A protein surface that mixes greasy and polar groups sets an awkward problem: a binder has to cover the hydrocarbon without stripping water from polar atoms and leaving them unpartnered. The site here, on the bacterial small ribosomal subunit protein uS8, is just such a surface, with leucines and tyrosines among lysines and asparagines on a spread of strands and loops. The binder is a nanobody. All structures and binding effects below are model predictions, and none is an experimental result.

Target sequence: MNTDPIADFLTRVRNASSARKKVVEIPASNTKKAMTKILFEKGYISNYKFEEDDKQGVIKIALKYNPSTKTPAITKLQRISSPGLRKYSNSKELPRVLNGLGIAIVSTSKGVVTDKEARTQNIGGEVLCYVY

Starting nanobody: EVQLVESGGGLVQAGGSLRLSCAASGSTVSTNPVGWYRQAPGKQRVVVASILPNGRTAYSNSVKGRFTISRDNAKNTVYLQMNSLKPEDTAVYYCWLLDDNMRIYWGQGTQVTVSS

Predicted complex (target, then binder):
């Protein structure tokens, strides 16, 4: 059993990206599907697909690379609200120093959204990860 | 231990130019986000410019078109080219670096004074 399925999701994407794989497959959940949609909408992955199987389903992610440099579109996927680790001094400074170059993905009562969407709607939530 | 040492500040006439340097040690500018903050007298620190390892940049609206952030990975140094300087650019300029553990480091700062 996976004690942090969000950390597992981020690790699988990170490892596949570092290995320059074209596609990564991840067991689905509603939170992971929502995170995948945000990654696509913000240009970090090139495509995605949700497929049924005999379990919870599968998320297929087509990874994105710079055509000139061959580097991944995702530079960093950092788990922020982990069960065993907190980086409180960095949680508010990250969006500030990056000045729009990255996003935080936040779980809220109204769903999984970006930090910008959460601020626009004036809602709080748990920061799941930071991406840049 | 990450350390950042800024240099290149000074007194300059309005409309002039300066180039700030930030030498990093204990971490690398090629693999970590880096940038510049400034703090004007009596004000809080505000972001000036940011650069990611993949080369993407962002600037505050007050400096867009006038300031350029760059880096030299071989020297492990980040630069801020400041053109068309205005008196409101007067501040202490701080280099920053975001490490792999999401900790943010700042240098000691370098004073930039723009006279009218």
């Amino acid at each position: 059993m996976n004690t942090d399925p969000i950390a597992d999701f981020l690790t699988r994407v990170r490892n596949a990206s570092s290995a320059r794989k074209k596609v990564v497959e991840i067991p689905a959940s509603n939170t992971k599907k929502a995170m995948t949609k945000i990654l696509f909408e913000k240009g970090y992955i090139s495509n995605y697909k949700f497929e049924e199987d005999d379990k919870q389903g599968v998320i297929k992610i087509a990874l994105k690379y710079n055509p000139s440099t061959k580097t991944p579109a995702i530079t960093k996927l950092q788990r922020i609200s982990s069960p065993g680790l907190r980086k409180y001094s960095n949680s508010k400074e990250l969006p500030r120093v990056l000045n729009g170059l990255g996003i935080a993905i936040v779980s809220t009562s109204k769903g999984v959204v970006t930090d910008k969407e959460a601020r626009t709607q004036n809602i709080g939530g748990e920061v799941l990860c930071y991406v840049y | 231990e990450v350390q950042l040492v800024e240099s290149g500040g000074g007194l300059v006439q309005a409309g002039g130019s300066l180039r700030l340097s930030c030498a990093a040690s204990g971490s690398t500018v090629s693999t970590n986000p880096v940038g510049w903050y400034r703090q004007a007298p009596g004000k809080q620190r505000v972001v000036v410019a940011s650069i990611l390892p993949n080369g993407r940049t962002a600037y505050s609206n007050s400096v867009k078109g006038r300031f350029t952030i760059s880096r030299d990975n071989a020297k492990n140094t980040v630069y801020l080219q400041m053109n068309s300087l205005k008196p409101e650019d007067t501040a202490v300029y701080y280099c920053w670096l975001l490490d792999d553990n999401m900790r943010i480091y700042w240098g000691q700062g370098t004073q930039v004074t723009v006279s009218s």

Residues are numbered sequentially along each chain, not by an antibody scheme. Mutations are always in the nanobody, and each round builds on the current lead, the best design up to that point. At the outset, the nanobody's CDR2 loop lies against the target's Val97 to Leu101 stretch, while CDR1 and CDR3 both reach the target's Tyr132.

## Round 1: positions 50 and 58

Ser50→Lys + Ala58→Phe is predicted to bind far more weakly than the starting design. Both positions are in CDR2, where Ser50 hydrogen-bonds to the backbone of the target's Val97 and Ala58 rests against its Asn99 and Leu101. The variant has no reliable docked structure. Two bulky side chains may crowd a space that held two small ones, but the starting design stays the current lead without our learning which is at fault.

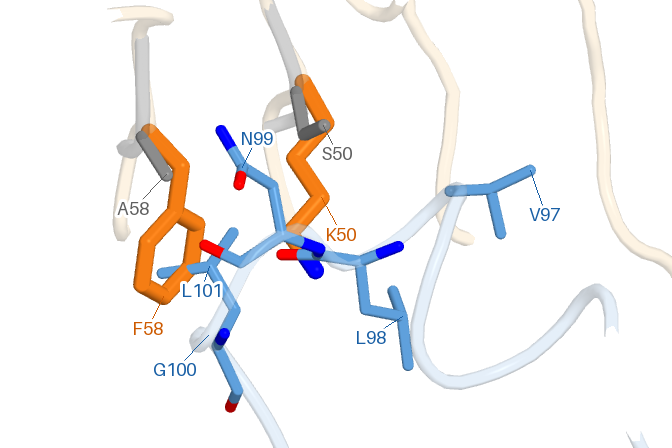
Ser50→Lys + Ala58→Phe laid onto the starting pose near target Val97 to Leu101, with old side chains gray, new ones orange and target residues blue. Here and below, any dashes link polar atoms that lie close in one sampled model; a bond that most other predictions lack is treated as absent in the text.

## Round 2: three CDR2 positions

With Asn54→Tyr + Thr57→Val + Ala58→Phe, predicted binding is stronger. Asn54 only grazed the target's Thr75, whereas Tyr54 lies against target Lys64, Tyr65, Asn66, Pro72 and Ala73 and makes a backbone hydrogen bond with Asn66. A flat ring is well suited to covering such a loop. Phe58 sits on the target's Leu101, which position 57 merely brushes before and after.

The pose shifts too: the nanobody's Arg56 leaves target Leu101, and its Asp100 loses a salt bridge to target Lys76. Tyr54 looks like the main gain, though it is not tested alone. All three mutations carry forward.

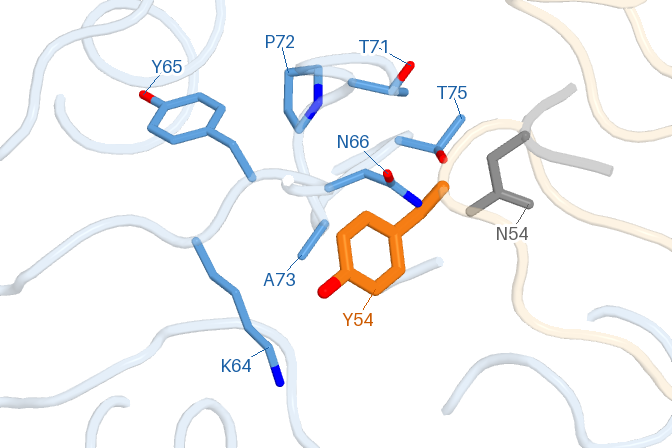
Asn54→Tyr beside target Lys64, Tyr65, Asn66, Pro72 and Ala73.

## Round 3: positions 56 and 58

Arg56→Ser + Phe58→Asp is predicted to be strongly deleterious. In the current lead, Arg56 leans on the target's Tyr44 and hydrogen-bonds to its Ala73 backbone, while Phe58 covers target Leu101. The model cannot place the variant with confidence. Serine probably lacks arginine's reach, and aspartate would bring a charge up against a leucine. Neither is kept.

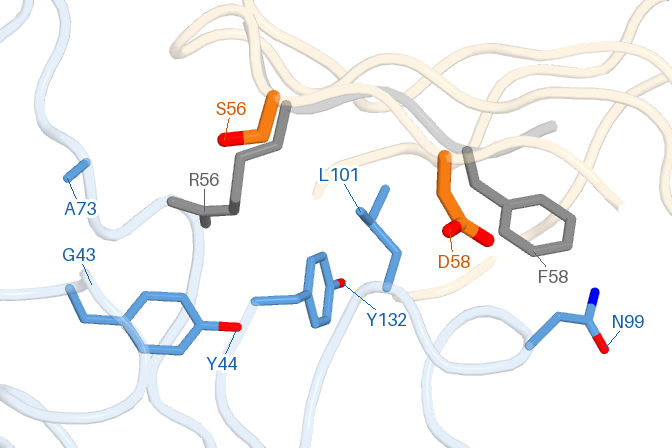
Arg56→Ser + Phe58→Asp with target Tyr44, Ala73, Asn99 and Leu101.

## Round 4: positions 54 and 98

Predicted binding is sharply reduced by Tyr54→Asn + Leu98→Ser. The first removes the ring from the target's loop around Asn66 and Pro72. The second shortens the nanobody's Leu98, a CDR3 residue that meets target Tyr132. No convincing complex emerges, plausibly because nonpolar surface disappears at two separate places, and the current lead stands.

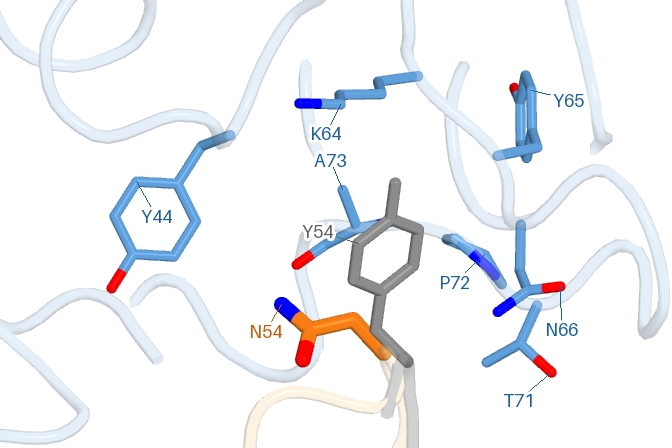
Tyr54→Asn overlaid on the current lead's pose, near target Lys64 to Asn66 and Thr71 to Ala73.

## Round 5: positions 50 and 104

Ser50→Phe + Ile104→Ala is predicted to bind more tightly. Since the pose shifted, Ser50 has had only a glancing contact with the target's Leu101. Phe50 reaches target Leu98, Asn99 and Leu101, putting a hydrophobic ring against exposed leucines, and the nanobody's Arg56 regains its contact with Leu101. Position 104, in CDR3, makes no lasting contact as either residue, so Phe50 is the likelier source of the gain. Both mutations join the current lead.

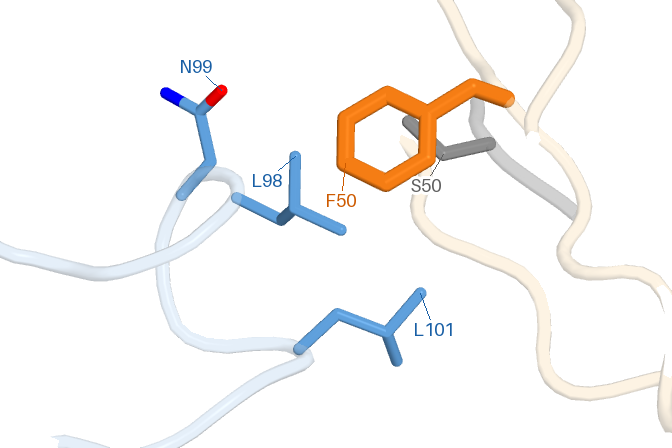
Ser50→Phe next to target Leu98, Asn99 and Leu101.

## Round 6: positions 53, 54 and 100

The combination Pro53→Val + Tyr54→Gln + Asp100→Leu is predicted to bind much worse. It replaces a proline resting on the target's Thr75, the tyrosine spread over the neighboring target loop, and a CDR3 aspartate that has a backbone hydrogen bond with target Lys76. The variant's placement is uncertain, so the damage cannot be traced to any one of them. It is set aside.

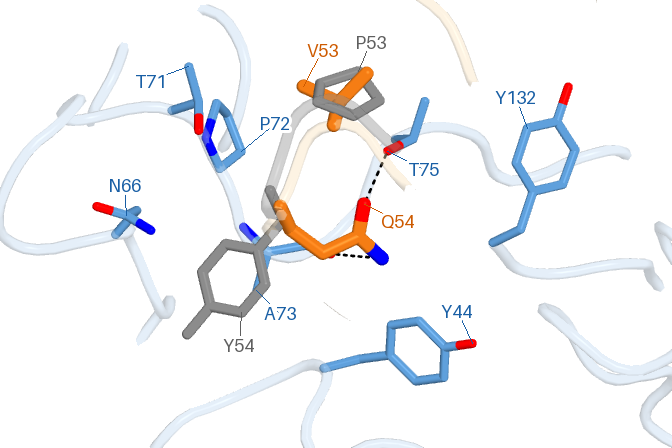
Pro53→Val + Tyr54→Gln near target Asn66, Pro72, Ala73 and Thr75.

## Round 7: positions 50 and 54

For Phe50→Ser + Tyr54→Asn, predicted binding is far weaker. Both positions return to their starting residues, taking one ring off the target's Leu98 and Leu101 and another off the loop around its Pro72, and no dependable pose remains. An earlier lead docked well with Ser50, which casts more suspicion on the loss of Tyr54. The current lead keeps both rings.

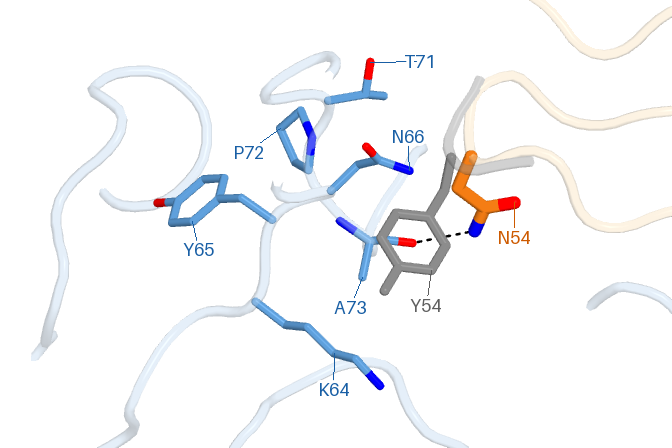
Tyr54→Asn among target Lys64, Tyr65, Asn66, Thr71, Pro72 and Ala73.

## Round 8: positions 50 and 53

Phe50→Ser + Pro53→Thr is predicted to be highly deleterious. Tyr54 is still present, yet without Phe50 on the target's leucines and Pro53 on its Thr75, the model finds no clear way to dock the nanobody. Proline restricts the backbone, so Pro53 may help hold its neighbor Tyr54 in position, although this pair does not isolate that effect. Both mutations are dropped.

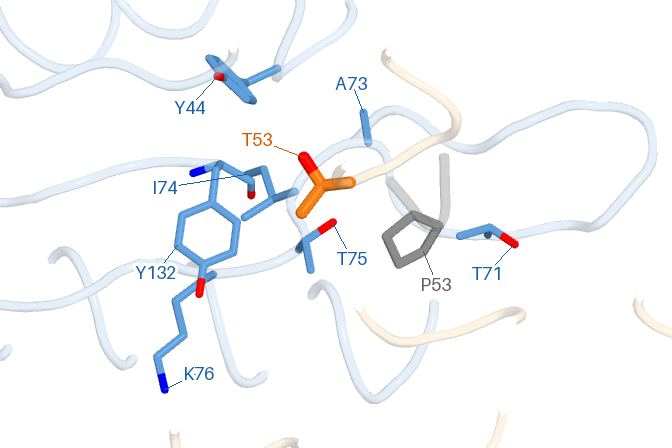
Pro53→Thr superimposed on the current lead's pose, with target Ala73 to Lys76 and Tyr132.

## Round 9: positions 31, 58 and 98

Thr31→Ser + Phe58→Leu + Leu98→Val is predicted to be about neutral. Position 31, in CDR1, skims the target's Thr75 either way. Phe58 had been touching target Asn99, and Leu58 meets Leu101 instead. The nanobody's shorter Val98 only just reaches the target's Leu98 and Tyr132.

Elsewhere, the nanobody's Pro33 trades target Thr75 for target Leu98, its Trp96 meets that same leucine, and its Tyr37 hydrogen-bonds to target Asn99. These conservative swaps seem to rearrange contacts with no net gain, so the current lead is retained.

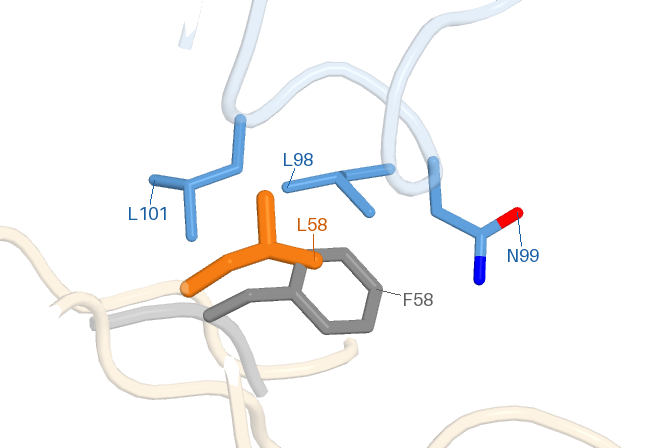
Phe58→Leu beside target Leu98, Asn99 and Leu101.

## Round 10: positions 50 and 58

Predicted binding is improved by Phe50→Lys + Phe58→Leu. Lys50 gives up the ring's packing for a hydrogen bond to the target's Asn99, and Leu58 extends along target Asn99, Gly100 and Leu101. The nanobody's Pro33 and Trp96 pick up the target's Leu98, and its framework Val47 meets Asn99, although Arg56 again leaves Leu101.

Lys50 was part of a large predicted loss in round 1, next to Phe58 and without Tyr54. Perhaps the slimmer leucine leaves it room, or perhaps the shifted pose suits it. This pair becomes part of the current lead.

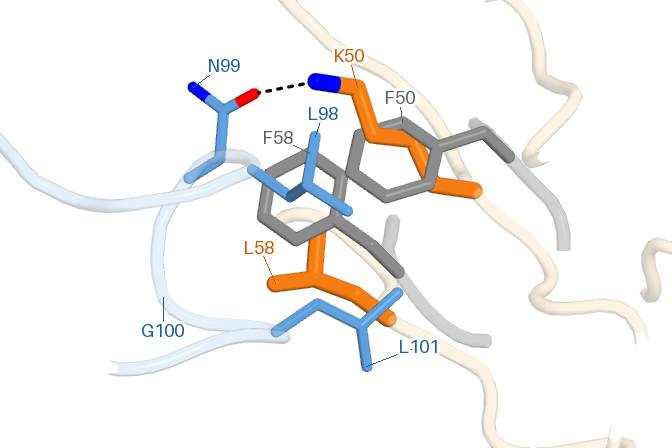
Phe50→Lys + Phe58→Leu against target Leu98, Asn99, Gly100 and Leu101.

## Round 11: positions 33, 54 and 58

Pro33→Ser + Tyr54→Met + Leu58→Asp is predicted to bind far more weakly. Pro33, in CDR1, had been touching the target's Thr75, Leu98 and Tyr132, and serine offers them less hydrocarbon. Methionine lacks the flat face that Tyr54 presents to the target's loop, and aspartate again puts a charge by target Leu101. Any of these could explain why the docking is unresolved, and none is adopted.

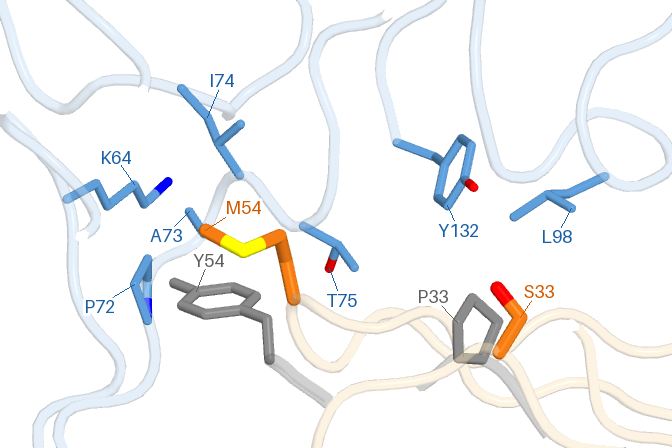
Pro33→Ser + Tyr54→Met laid onto the current lead's pose, with target Pro72, Ala73, Thr75, Leu98 and Tyr132.

## Round 12: positions 54 and 98

With Tyr54→Trp + Leu98→Gln, predicted binding is greatly reduced. Tryptophan keeps an aromatic ring at position 54 but may be too broad for the spot by the target's Asn66 and Pro72. Glutamine puts a polar amide where the nanobody's leucine met target Tyr132. With no trustworthy structure to tell these explanations apart, the variant is discarded.

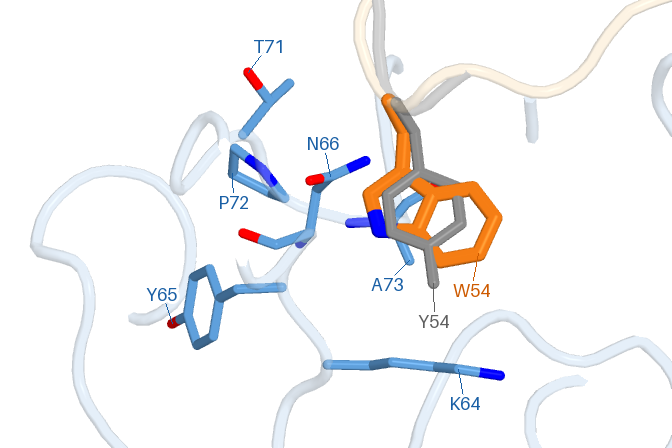
Tyr54→Trp by target Lys64 to Asn66 and Thr71 to Ala73.

## Round 13: positions 54 and 56

Tyr54→Pro + Arg56→Tyr is predicted to bind much worse. Proline cannot cover the target's loop as Tyr54 does and may reshape CDR2, while the second mutation removes the arginine lying on target Tyr44. A tyrosine two positions along apparently does not compensate, as the variant settles into no credible pose. The current lead holds.

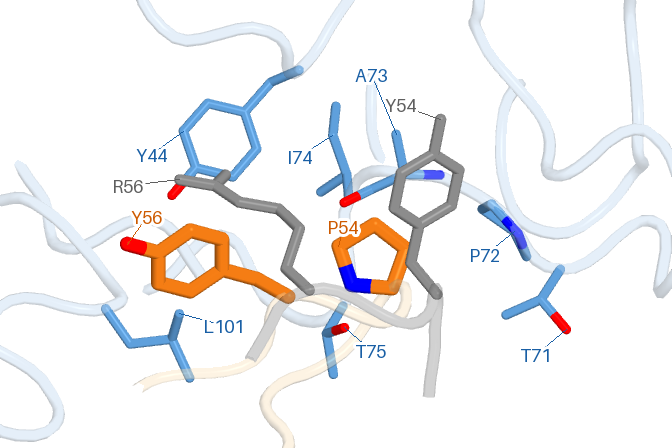
Tyr54→Pro + Arg56→Tyr overlaid on the current lead's pose, near target Tyr44, Pro72, Ala73 and Leu101.

## Round 14: positions 33 and 100

Predicted binding is far weaker for Pro33→Ile + Asp100→Ser. This variant does dock, so the losses can be seen. Ile33 keeps the target's Tyr132 but not its Thr75 or Leu98, and Ser100 hardly reaches target Lys76, losing the backbone hydrogen bond.

In CDR3, Trp96 comes off the target's Leu98, the nanobody's own Leu98 comes off Tyr132, and Met102 trades target Gln78 for Tyr132. The disruption spreads beyond the mutated sites, suggesting that one or both original residues help seat the loops. Both originals stay.

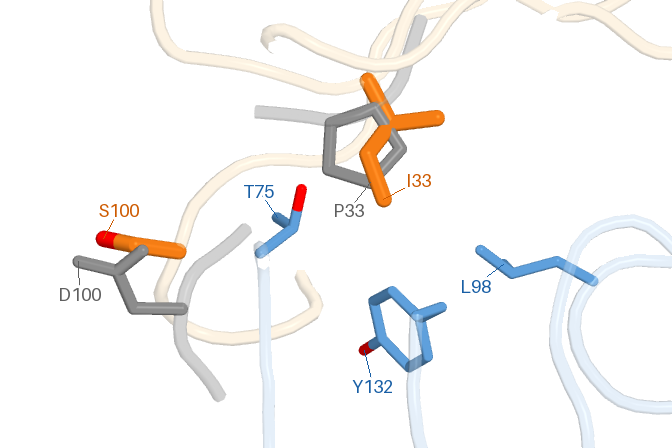
Pro33→Ile + Asp100→Ser with target Thr75, Leu98 and Tyr132.

## Round 15: positions 33 and 58

Pro33→Lys + Leu58→Asn is predicted to be strongly deleterious. Lysine brings length and charge to the proline's place by the target's Thr75, Leu98 and Tyr132, and asparagine makes the contact with target Leu101 polar. The model offers no firm binding mode, consistent with both spots preferring hydrocarbon. The current lead is unchanged.

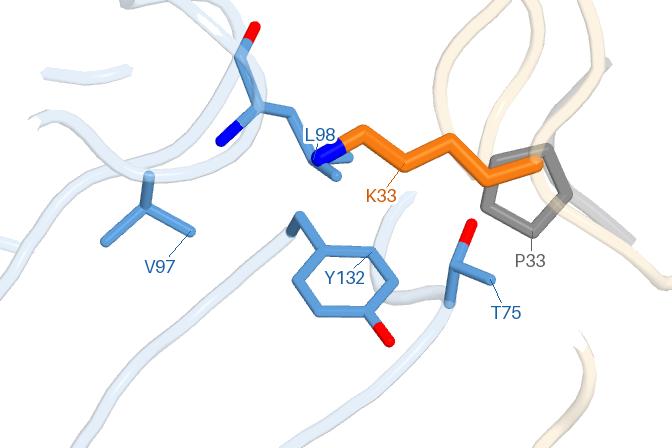
Pro33→Lys superimposed on the current lead's pose, near target Thr75, Val97, Leu98 and Tyr132.

## What this target wants

The best design overall comes from round 10. It differs from the start by Ser50→Lys + Asn54→Tyr + Thr57→Val + Ala58→Leu + Ile104→Ala, has a confidently modelled interface, and is predicted to bind far more tightly.

Final nanobody: EVQLVESGGGLVQAGGSLRLSCAASGSTVSTNPVGWYRQAPGKQRVVVAKILPYGRVLYSNSVKGRFTISRDNAKNTVYLQMNSLKPEDTAVYYCWLLDDNMRAYWGQGTQVTVSS

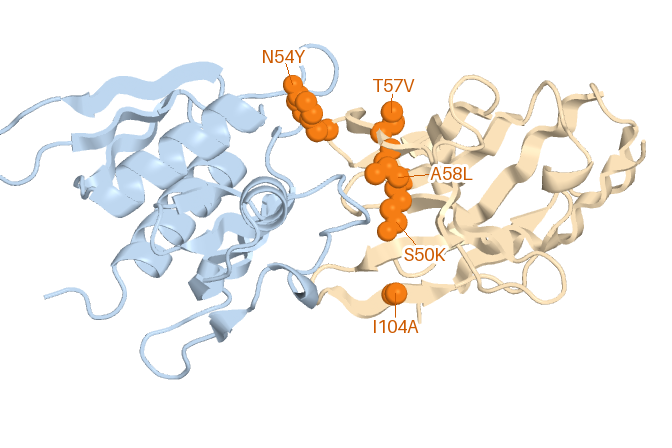
The final complex, with the target pale blue, the nanobody pale orange and the side chains that differ from the start as orange spheres.

The predictions favor an interface built around CDR2. The nanobody's Tyr54 covers the target's Tyr65, Asn66, Pro72 and Ala73, flanked by Pro53 on target Thr75 and Arg56 on target Tyr44. Position 58 does best with a hydrophobic side chain by target Leu101. Position 50 can either pack, as phenylalanine, or hydrogen-bond to target Asn99, as lysine, and the best pairing seen is Lys50 with Leu58.

Outside CDR2, the predictions favor compact Pro33 against the target's Thr75, Leu98 and Tyr132, an aliphatic residue at nanobody position 98 facing Tyr132, and Asp100 beside target Lys76. The nanobody's Val57 and Ala104 show no clear role at the interface.

The changes to avoid are replacing the nanobody's Tyr54, even with tryptophan, swapping out its Pro33, Pro53, Arg56 or Asp100, and putting polar side chains at its positions 58 or 98. Every variant that does so is predicted to bind far worse, though each carries several mutations, so these warnings rest on recurring patterns and not on single substitutions.